# A nanobody against a Myroides tetratricopeptide repeat

The target is a tetratricopeptide repeat from Myroides: MDIKTQSDQNILEQKILNHNLAINHLELAIKYHFDASRYFENGDIDKAIECNAKAQDSTNKAVEYSSKIDHNHLSK

The starting nanobody, numbered sequentially along its chain: QVQLVESGGGLVQPGGSLRLSCAASRSLSDGYQVGWYRQAPGKERESVASHSQFGRTYYADSVKGRFTISRDNAKNTVYLQMNSLKPEDTAVYYCTTLDIEKARYSWGQGTQVTVSS

In silico complex, binder last:
């Protein structure tokens, strides 16, 4: 698709930004789930619950950024 | 805000190698994706490589297998190793960082790479 306007360039830059934010928040979610699993295995329930909450928050942010990609459309 | 200064550009013959460096004004160890873009005369700026905060790398198809992005968090430095250079790689190369919490890119001023016989 050819980039035809300044509005199209701004939309493309926002899609790229949102994809990269989603990638990094998914990586955080994976890290926090691993940490939570280890804390549960070791019986550290308070830290496990804290890490699970952080994992859920990172997952929600990844979904939020991913959904923003679908709301904007390039012309043509 | 992160200030970024690129170096290591220059003139090289086809098939040669260069290593670009990018010094950051602050630690990149937490919360930053880093990357390289390039822009050739008369062309749009394009992503060349990126390195997510936990080390996942992405490359443009045109450079895959020839270029390698890396970072040294102890030195606050990002690298682009460029091997098997082609005339089509001639461009200004820009270092970038993405602050994940602030959702904001920072850019260097660029370094020229020229591949010509």
């Amino acid at each position: 698709m050819d980039i035809k306007t300044q509005s199209d360039q701004n939309i493309l830059e926002q899609k790229i930004l949102n994809h990269n934010l989603a990638i990094n928040h998914l990586e955080l979610a994976i890290k926090y789930h691993f940490d939570a699993s280890r804390y549960f295995e070791n019986g550290d329930i308070d830290k496990a619950i804290e890490c699970n909450a952080k994992a859920q928050d990172s997952t929600n942010k990844a979904v939020e950024y991913s959904s923003k990609i679908d709301h904007n459309h390039l012309s043509k | 805000q992160v200030q970024l200064v690129e170096s290591g550009g220059g003139l090289v013959q086809p098939g040669g190698s260069l290593r670009l460096s990018c010094a950051a004004s602050r630690s990149l160890s937490d919360g930053y994706q880093v990357g390289w873009y390039r822009q050739a005369p008369g062309k749009e700026r394009e992503s060349v490589a990126s390195h997510s905060q936990f080390g996942r790398t992405y490359y443009a198809d045109s450079v895959k297998g020839r270029f390698t992005i890396s970072r040294d968090n102890a030195k606050n430095t990002v690298y682009l190793q460029m091997n098997s250079l082609k005339p089509e790689d001639t461009a200004v190369y820009y270092c970038t960082t993405l602050d994940i919490e602030k959702a904001r890119y920072s850019w260097g001023q660029g370094t020229q790479v020229t591949v010509s016989s």

All structures and binding outcomes here are computed predictions, not experimental measurements.

## CDR1 and CDR2

The first variant mutates the nanobody's glutamine 33, in CDR1, and glutamine 53, in CDR2, both to serine. The pair is predicted to be damaging. In the starting design, Gln33 hydrogen-bonds to target Asn20 and Asn24, while the backbone of Gln53 bonds to Asn24. With the serines, no reliable binding pose emerges. Serine may be too short to replace the glutamine at 33, but the two mutations cannot be judged separately.

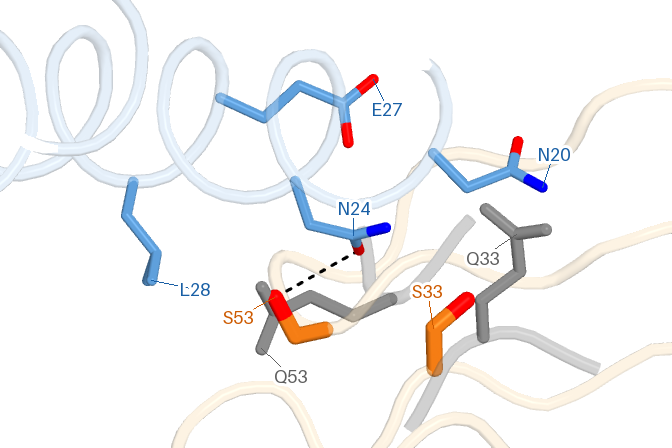
Glutamines 33 and 53 to serine near target Asn20, Asn24, Glu27 and Leu28, with old side chains gray, new ones orange and target residues blue. Each close-up shows one of several predicted models, with close polar atoms joined by dashes; only those that persist from model to model count as bonds in the text.

Mutating serine 52 to threonine in CDR2 is predicted to be tolerated, with no clear change. Threonine keeps the hydrogen bond to target Glu27 and, being larger by a methyl group, also rests against that residue. The starting design remains the current lead.

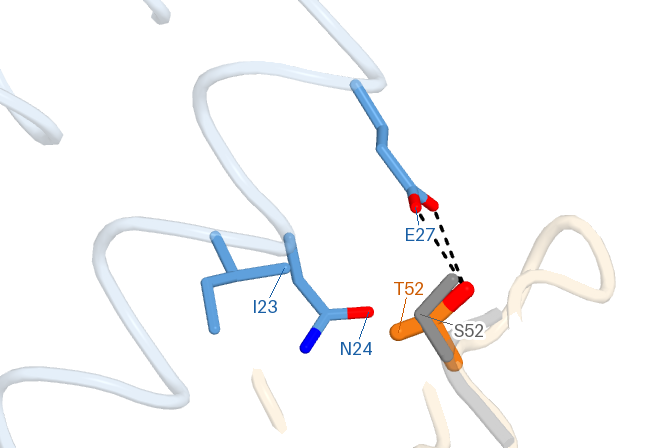
Serine 52 to threonine, with target Ile23, Asn24 and Glu27.

The next variant combines glutamine 53 to valine with phenylalanine 54 to arginine, and the prediction is advantageous. Val53 retains the backbone bond to target Asn24 and adds packing against Asn24 and Leu28. Arg54 gives up phenylalanine's contact with Leu28, stays against Glu27 and Lys31, and forms a backbone hydrogen bond to Glu27.

Elsewhere, the nanobody's Ile100 gains a backbone bond to target His25 and its Glu101 a salt bridge to Lys61, while its Tyr58 leaves Ile23. Neither mutation can take sole credit, and both pass into the current lead.

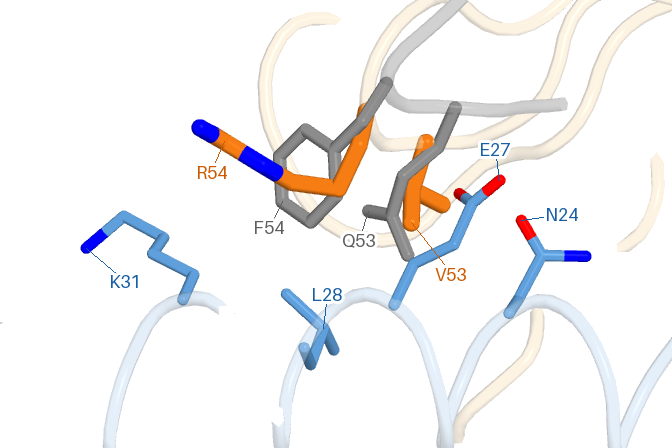
Glutamine 53 to valine and phenylalanine 54 to arginine, with target Asn24, Glu27, Leu28 and Lys31.

## CDR3 and the CDR2 contacts with target Glu27

In CDR3, isoleucine 100 to proline is predicted to be severely damaging. Ile100 lies against target Leu21, Asn24 and His25, besides its backbone bond to His25, whereas the proline variant has no dependable pose. Proline restricts the backbone and lacks an amide hydrogen, so it may disturb both loop shape and packing.

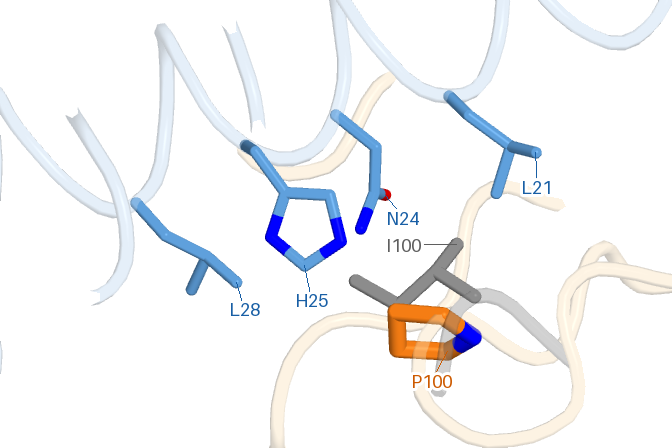
Isoleucine 100 to proline, with target Leu21, Asn24, His25 and Leu28.

Lengthening the neighboring aspartate 99 to glutamate also has a damaging predicted effect. Asp99 only grazes target Leu21, and Glu99 makes no lasting contact. However, the nanobody loses the hydrogen bonds from Gln33 to target Asn20 and from Ile100 to target His25. The effect may be indirect, through the shape of CDR3.

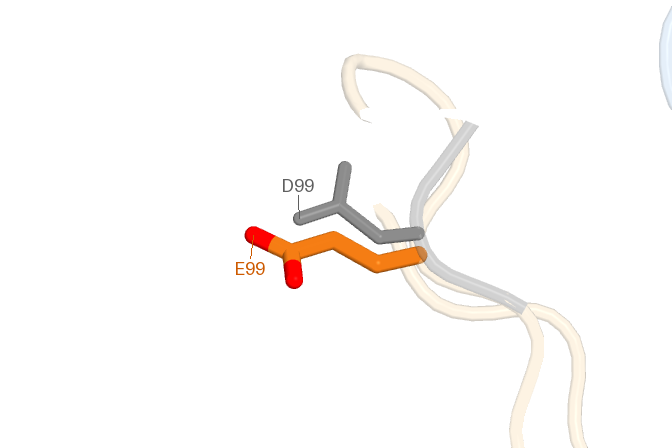
Aspartate 99 to glutamate, with no target residue close enough to be drawn.

Back in CDR2, arginine 54 to valine is predicted to be advantageous. Valine surrenders the backbone bond to target Glu27 and the contact with Lys31, packing instead against Glu27 and Leu28. A compact hydrophobic group plausibly suits Leu28, and it removes a positive charge from beside Lys31. Although the nanobody's Gln33 and Leu98 lose packing with target Asn20 and Leu17, respectively, this variant becomes the current lead.

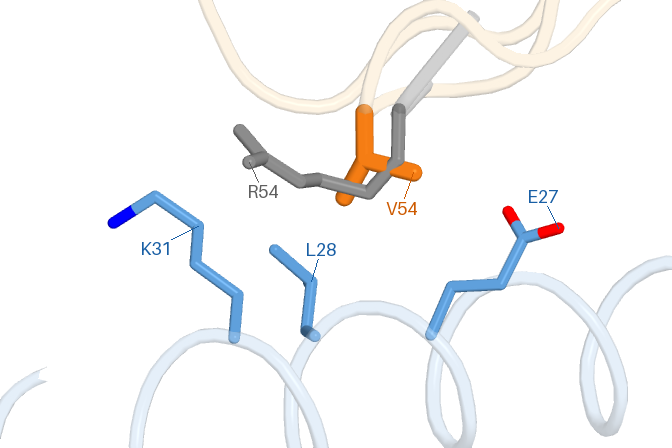
Arginine 54 to valine, with target Glu27, Leu28 and Lys31.

Tyrosine 58 to glutamate, also in CDR2, comes out as tolerated in the prediction. Tyr58 hydrogen-bonds to target Glu27 in the current lead, while glutamate finds no regular partner. The bond from nanobody Gln33 to target Asn20 disappears too, suggesting that neither bond is essential here. With no clear gain, tyrosine stays.

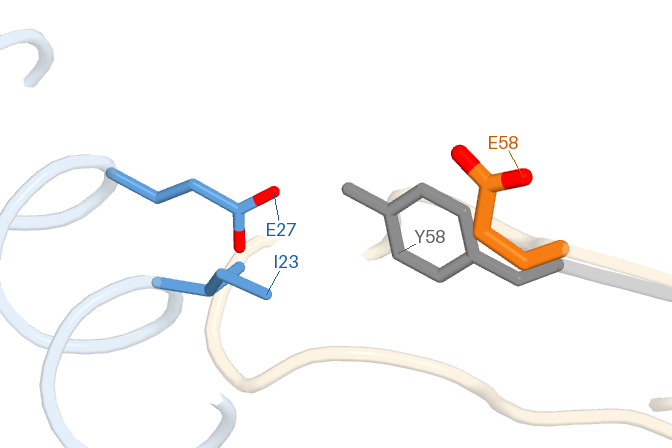
Tyrosine 58 to glutamate, with target Ile23 and Glu27.

## CDR3 around target Leu21

Together, isoleucine 100 to arginine and alanine 103 to valine are predicted to be highly damaging. Both original residues touch target Leu21, and Ile100 also covers Asn24 and His25. The variant yields no trustworthy pose. A charge beside the leucine or extra bulk at 103 could be responsible, but the pairing hides which.

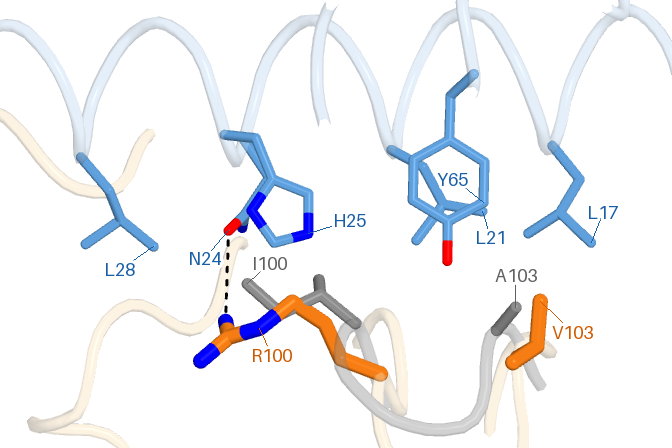
Isoleucine 100 to arginine and alanine 103 to valine, with target Leu17, Leu21, Asn24, His25, Leu28 and Tyr65.

For leucine 98 to histidine, the predicted damage is again large. Leu98 sits against target Asn20 and Leu21, and with histidine the nanobody cannot be placed with confidence. A flat, polar ring is probably a poor substitute for an aliphatic side chain on this partly hydrophobic surface.

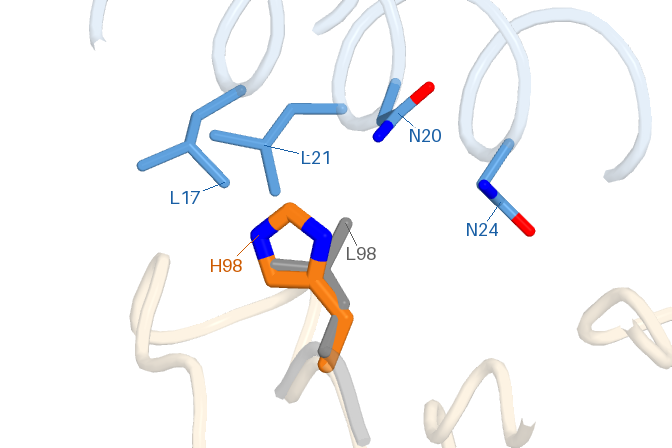
Leucine 98 to histidine, with target Leu17, Asn20, Leu21 and Asn24.

Alanine 103 to phenylalanine, on its own, is predicted to be strongly damaging. Alanine's methyl group meets target Leu21, but the aromatic replacement leaves the pose unresolved. Since both are hydrophobic, the likely problem is lack of room.

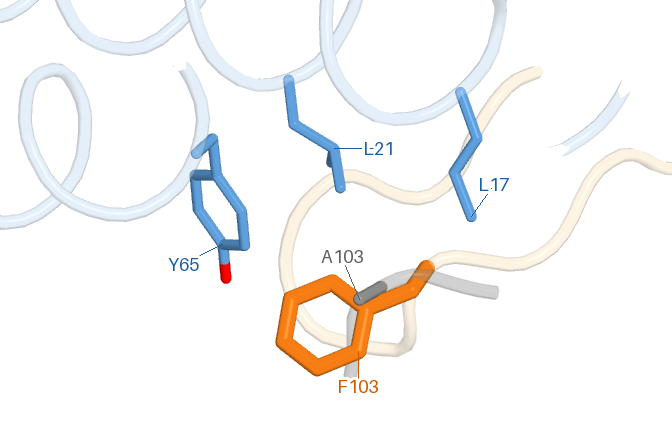
Alanine 103 to phenylalanine, with target Leu17, Leu21 and Tyr65.

Replacing aspartate 99 with isoleucine is very damaging in the prediction. The faint contact with target Leu21 fades, and nanobody Ile100 loses its backbone bond to His25, although Tyr58 gains packing against target Glu27. These shifts hardly explain so large an effect. As both glutamate and isoleucine fare worse, aspartate's particular size and polarity may support the loop. The current lead keeps its original CDR3.

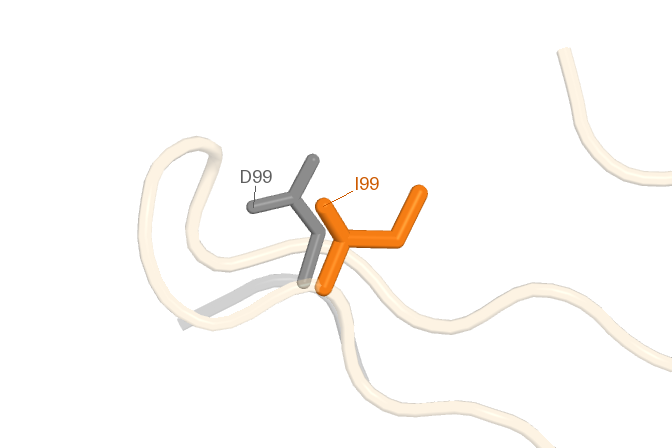
Aspartate 99 to isoleucine, with no target residue near enough to be shown.

## CDR2 and the loops on either side

Valine 54 to histidine is predicted to be severely damaging. Valine's packing against target Glu27 and Leu28 gives way to contact with Lys31 alone. Nanobody Leu98 regains target Leu17, while Ile100 loses its backbone bond to His25. Like arginine, histidine misses Leu28, which supports the inference that a nonpolar side chain suits this spot.

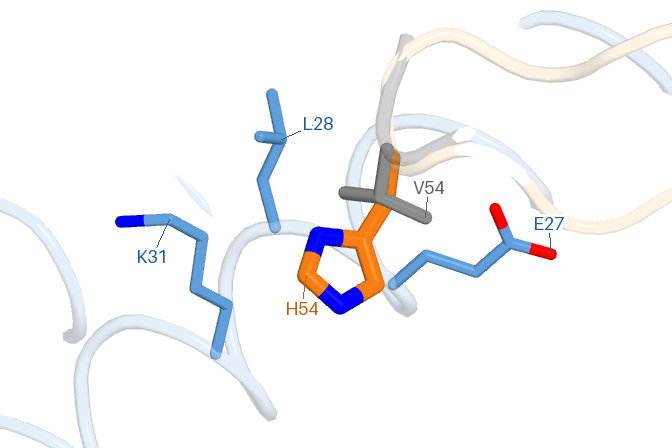
Valine 54 to histidine, with target Glu27, Leu28 and Lys31.

The prediction for tyrosine 58 to histidine is that it is tolerated, leaving binding about level. As with glutamate, the hydrogen bond to target Glu27 goes, nothing stable replaces it, and nanobody Gln33 loses its bond to target Asn20. The current lead is unchanged.

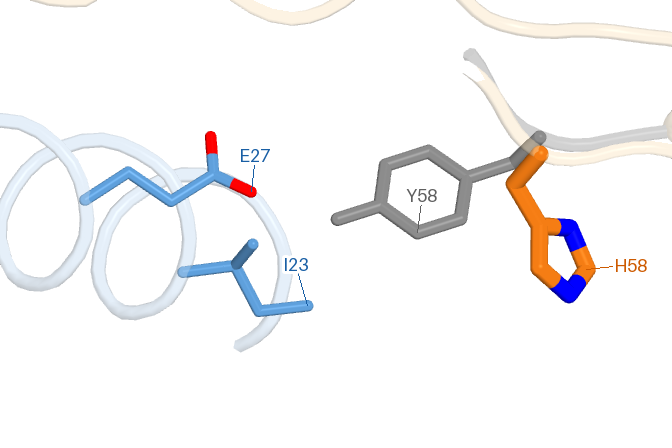
Tyrosine 58 to histidine, with target Ile23 and Glu27.

Serine 52 to threonine returns, now alongside Val53 and Val54, and is predicted to be advantageous. As before, threonine preserves the hydrogen bond to target Glu27 and adds packing. Nanobody Ile100 loses its backbone bond to target His25, so that bond appears dispensable. The local contacts do not explain why this mutation helps only now, though the altered neighbors may position it better. Thr52 joins the current lead.

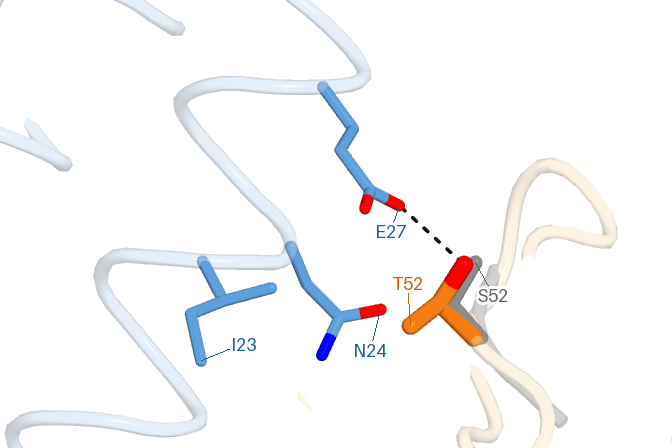
Serine 52 to threonine, with target Ile23, Asn24 and Glu27.

Tyrosine 58 to lysine is predicted to be damaging. In the current lead, Tyr58 leans on target Ile23 and hydrogen-bonds to Glu27. Lysine keeps neither contact and forms no salt bridge, despite its complementary charge. Nanobody Ile100 recovers its bond to target His25, while Gln33 loses its bond to Asn20. The cost may reflect the lost Ile23 packing, which was absent when glutamate and histidine were tried.

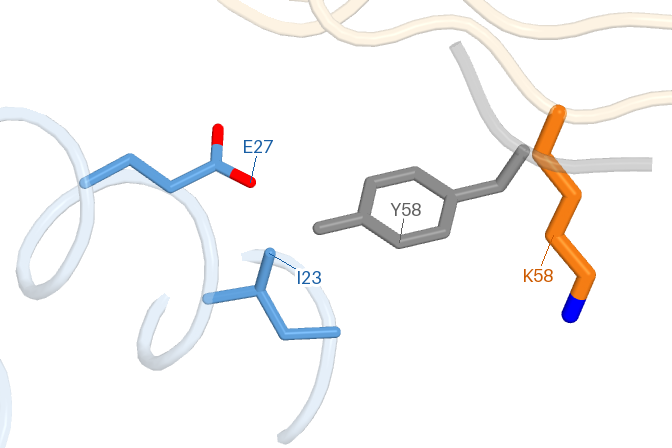
Tyrosine 58 to lysine, with target Ile23 and Glu27.

Combining glutamine 33 to glutamate with glutamate 101 to aspartate gives a damaging prediction. Glu33 still bonds to target Asn24 but not to Asn20, perhaps because a carboxylate cannot donate hydrogen bonds as an amide does. The shorter Asp101 only brushes target Lys61, losing the salt bridge. Nanobody Ile100 regains its bond to target His25. Either mutation could account for the decline, and neither is kept.

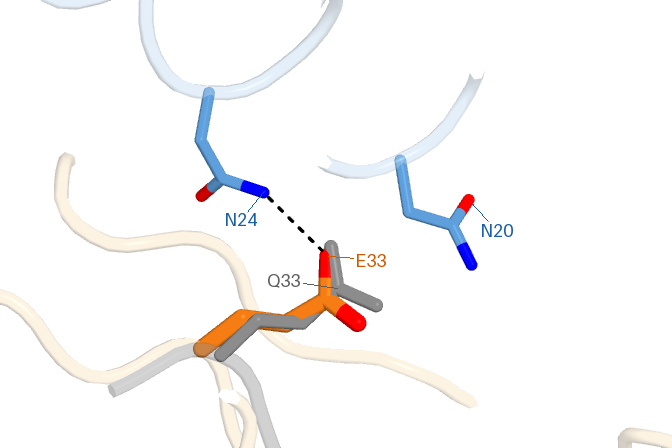
Glutamine 33 to glutamate, with target Asn20 and Asn24.

## The whole interface

The best design overall carries Thr52, Val53 and Val54. It is predicted to bind far better than the starting nanobody, with moderate confidence in the modelled interface.

Its sequence is: QVQLVESGGGLVQPGGSLRLSCAASRSLSDGYQVGWYRQAPGKERESVASHTVVGRTYYADSVKGRFTISRDNAKNTVYLQMNSLKPEDTAVYYCTTLDIEKARYSWGQGTQVTVSS

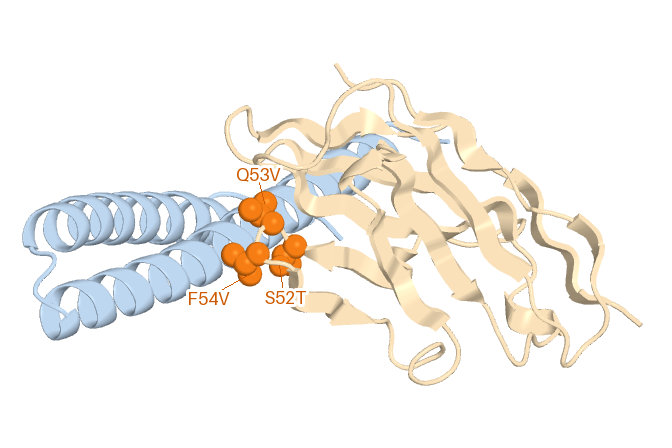
The final complex, with the target pale blue, the nanobody pale orange and the side chains that differ from the start as orange spheres.

On this helical target, the predictions favor compact CDR2 side chains: Thr52 to bond with and pack against target Glu27, Val53 against Asn24, and Val54 against Glu27 and Leu28. Arginine and histidine at 54 fare worse than valine. Position 58 is more permissive, though lysine is disfavored.

In CDR3, they favor keeping aliphatic Leu98 and Ile100 and small Ala103 around target Leu21, with Asp99 retained despite its minimal contact. The substitutions to avoid are histidine at 98, glutamate or isoleucine at 99, proline at 100 and phenylalanine at 103.

Polar contacts complete the modelled interface. Nanobody Gln33 bonds to target Asn20 and Asn24, Glu101 reaches Lys61, and Tyr105 bonds to Asn20 while covering Leu17. The evidence for keeping Gln33 and Glu101 comes only from paired mutations, and Tyr105 is untested. Overall, the predictions favor close-fitting nonpolar side chains on the target's leucines, bordered by polar groups long enough to reach their partners.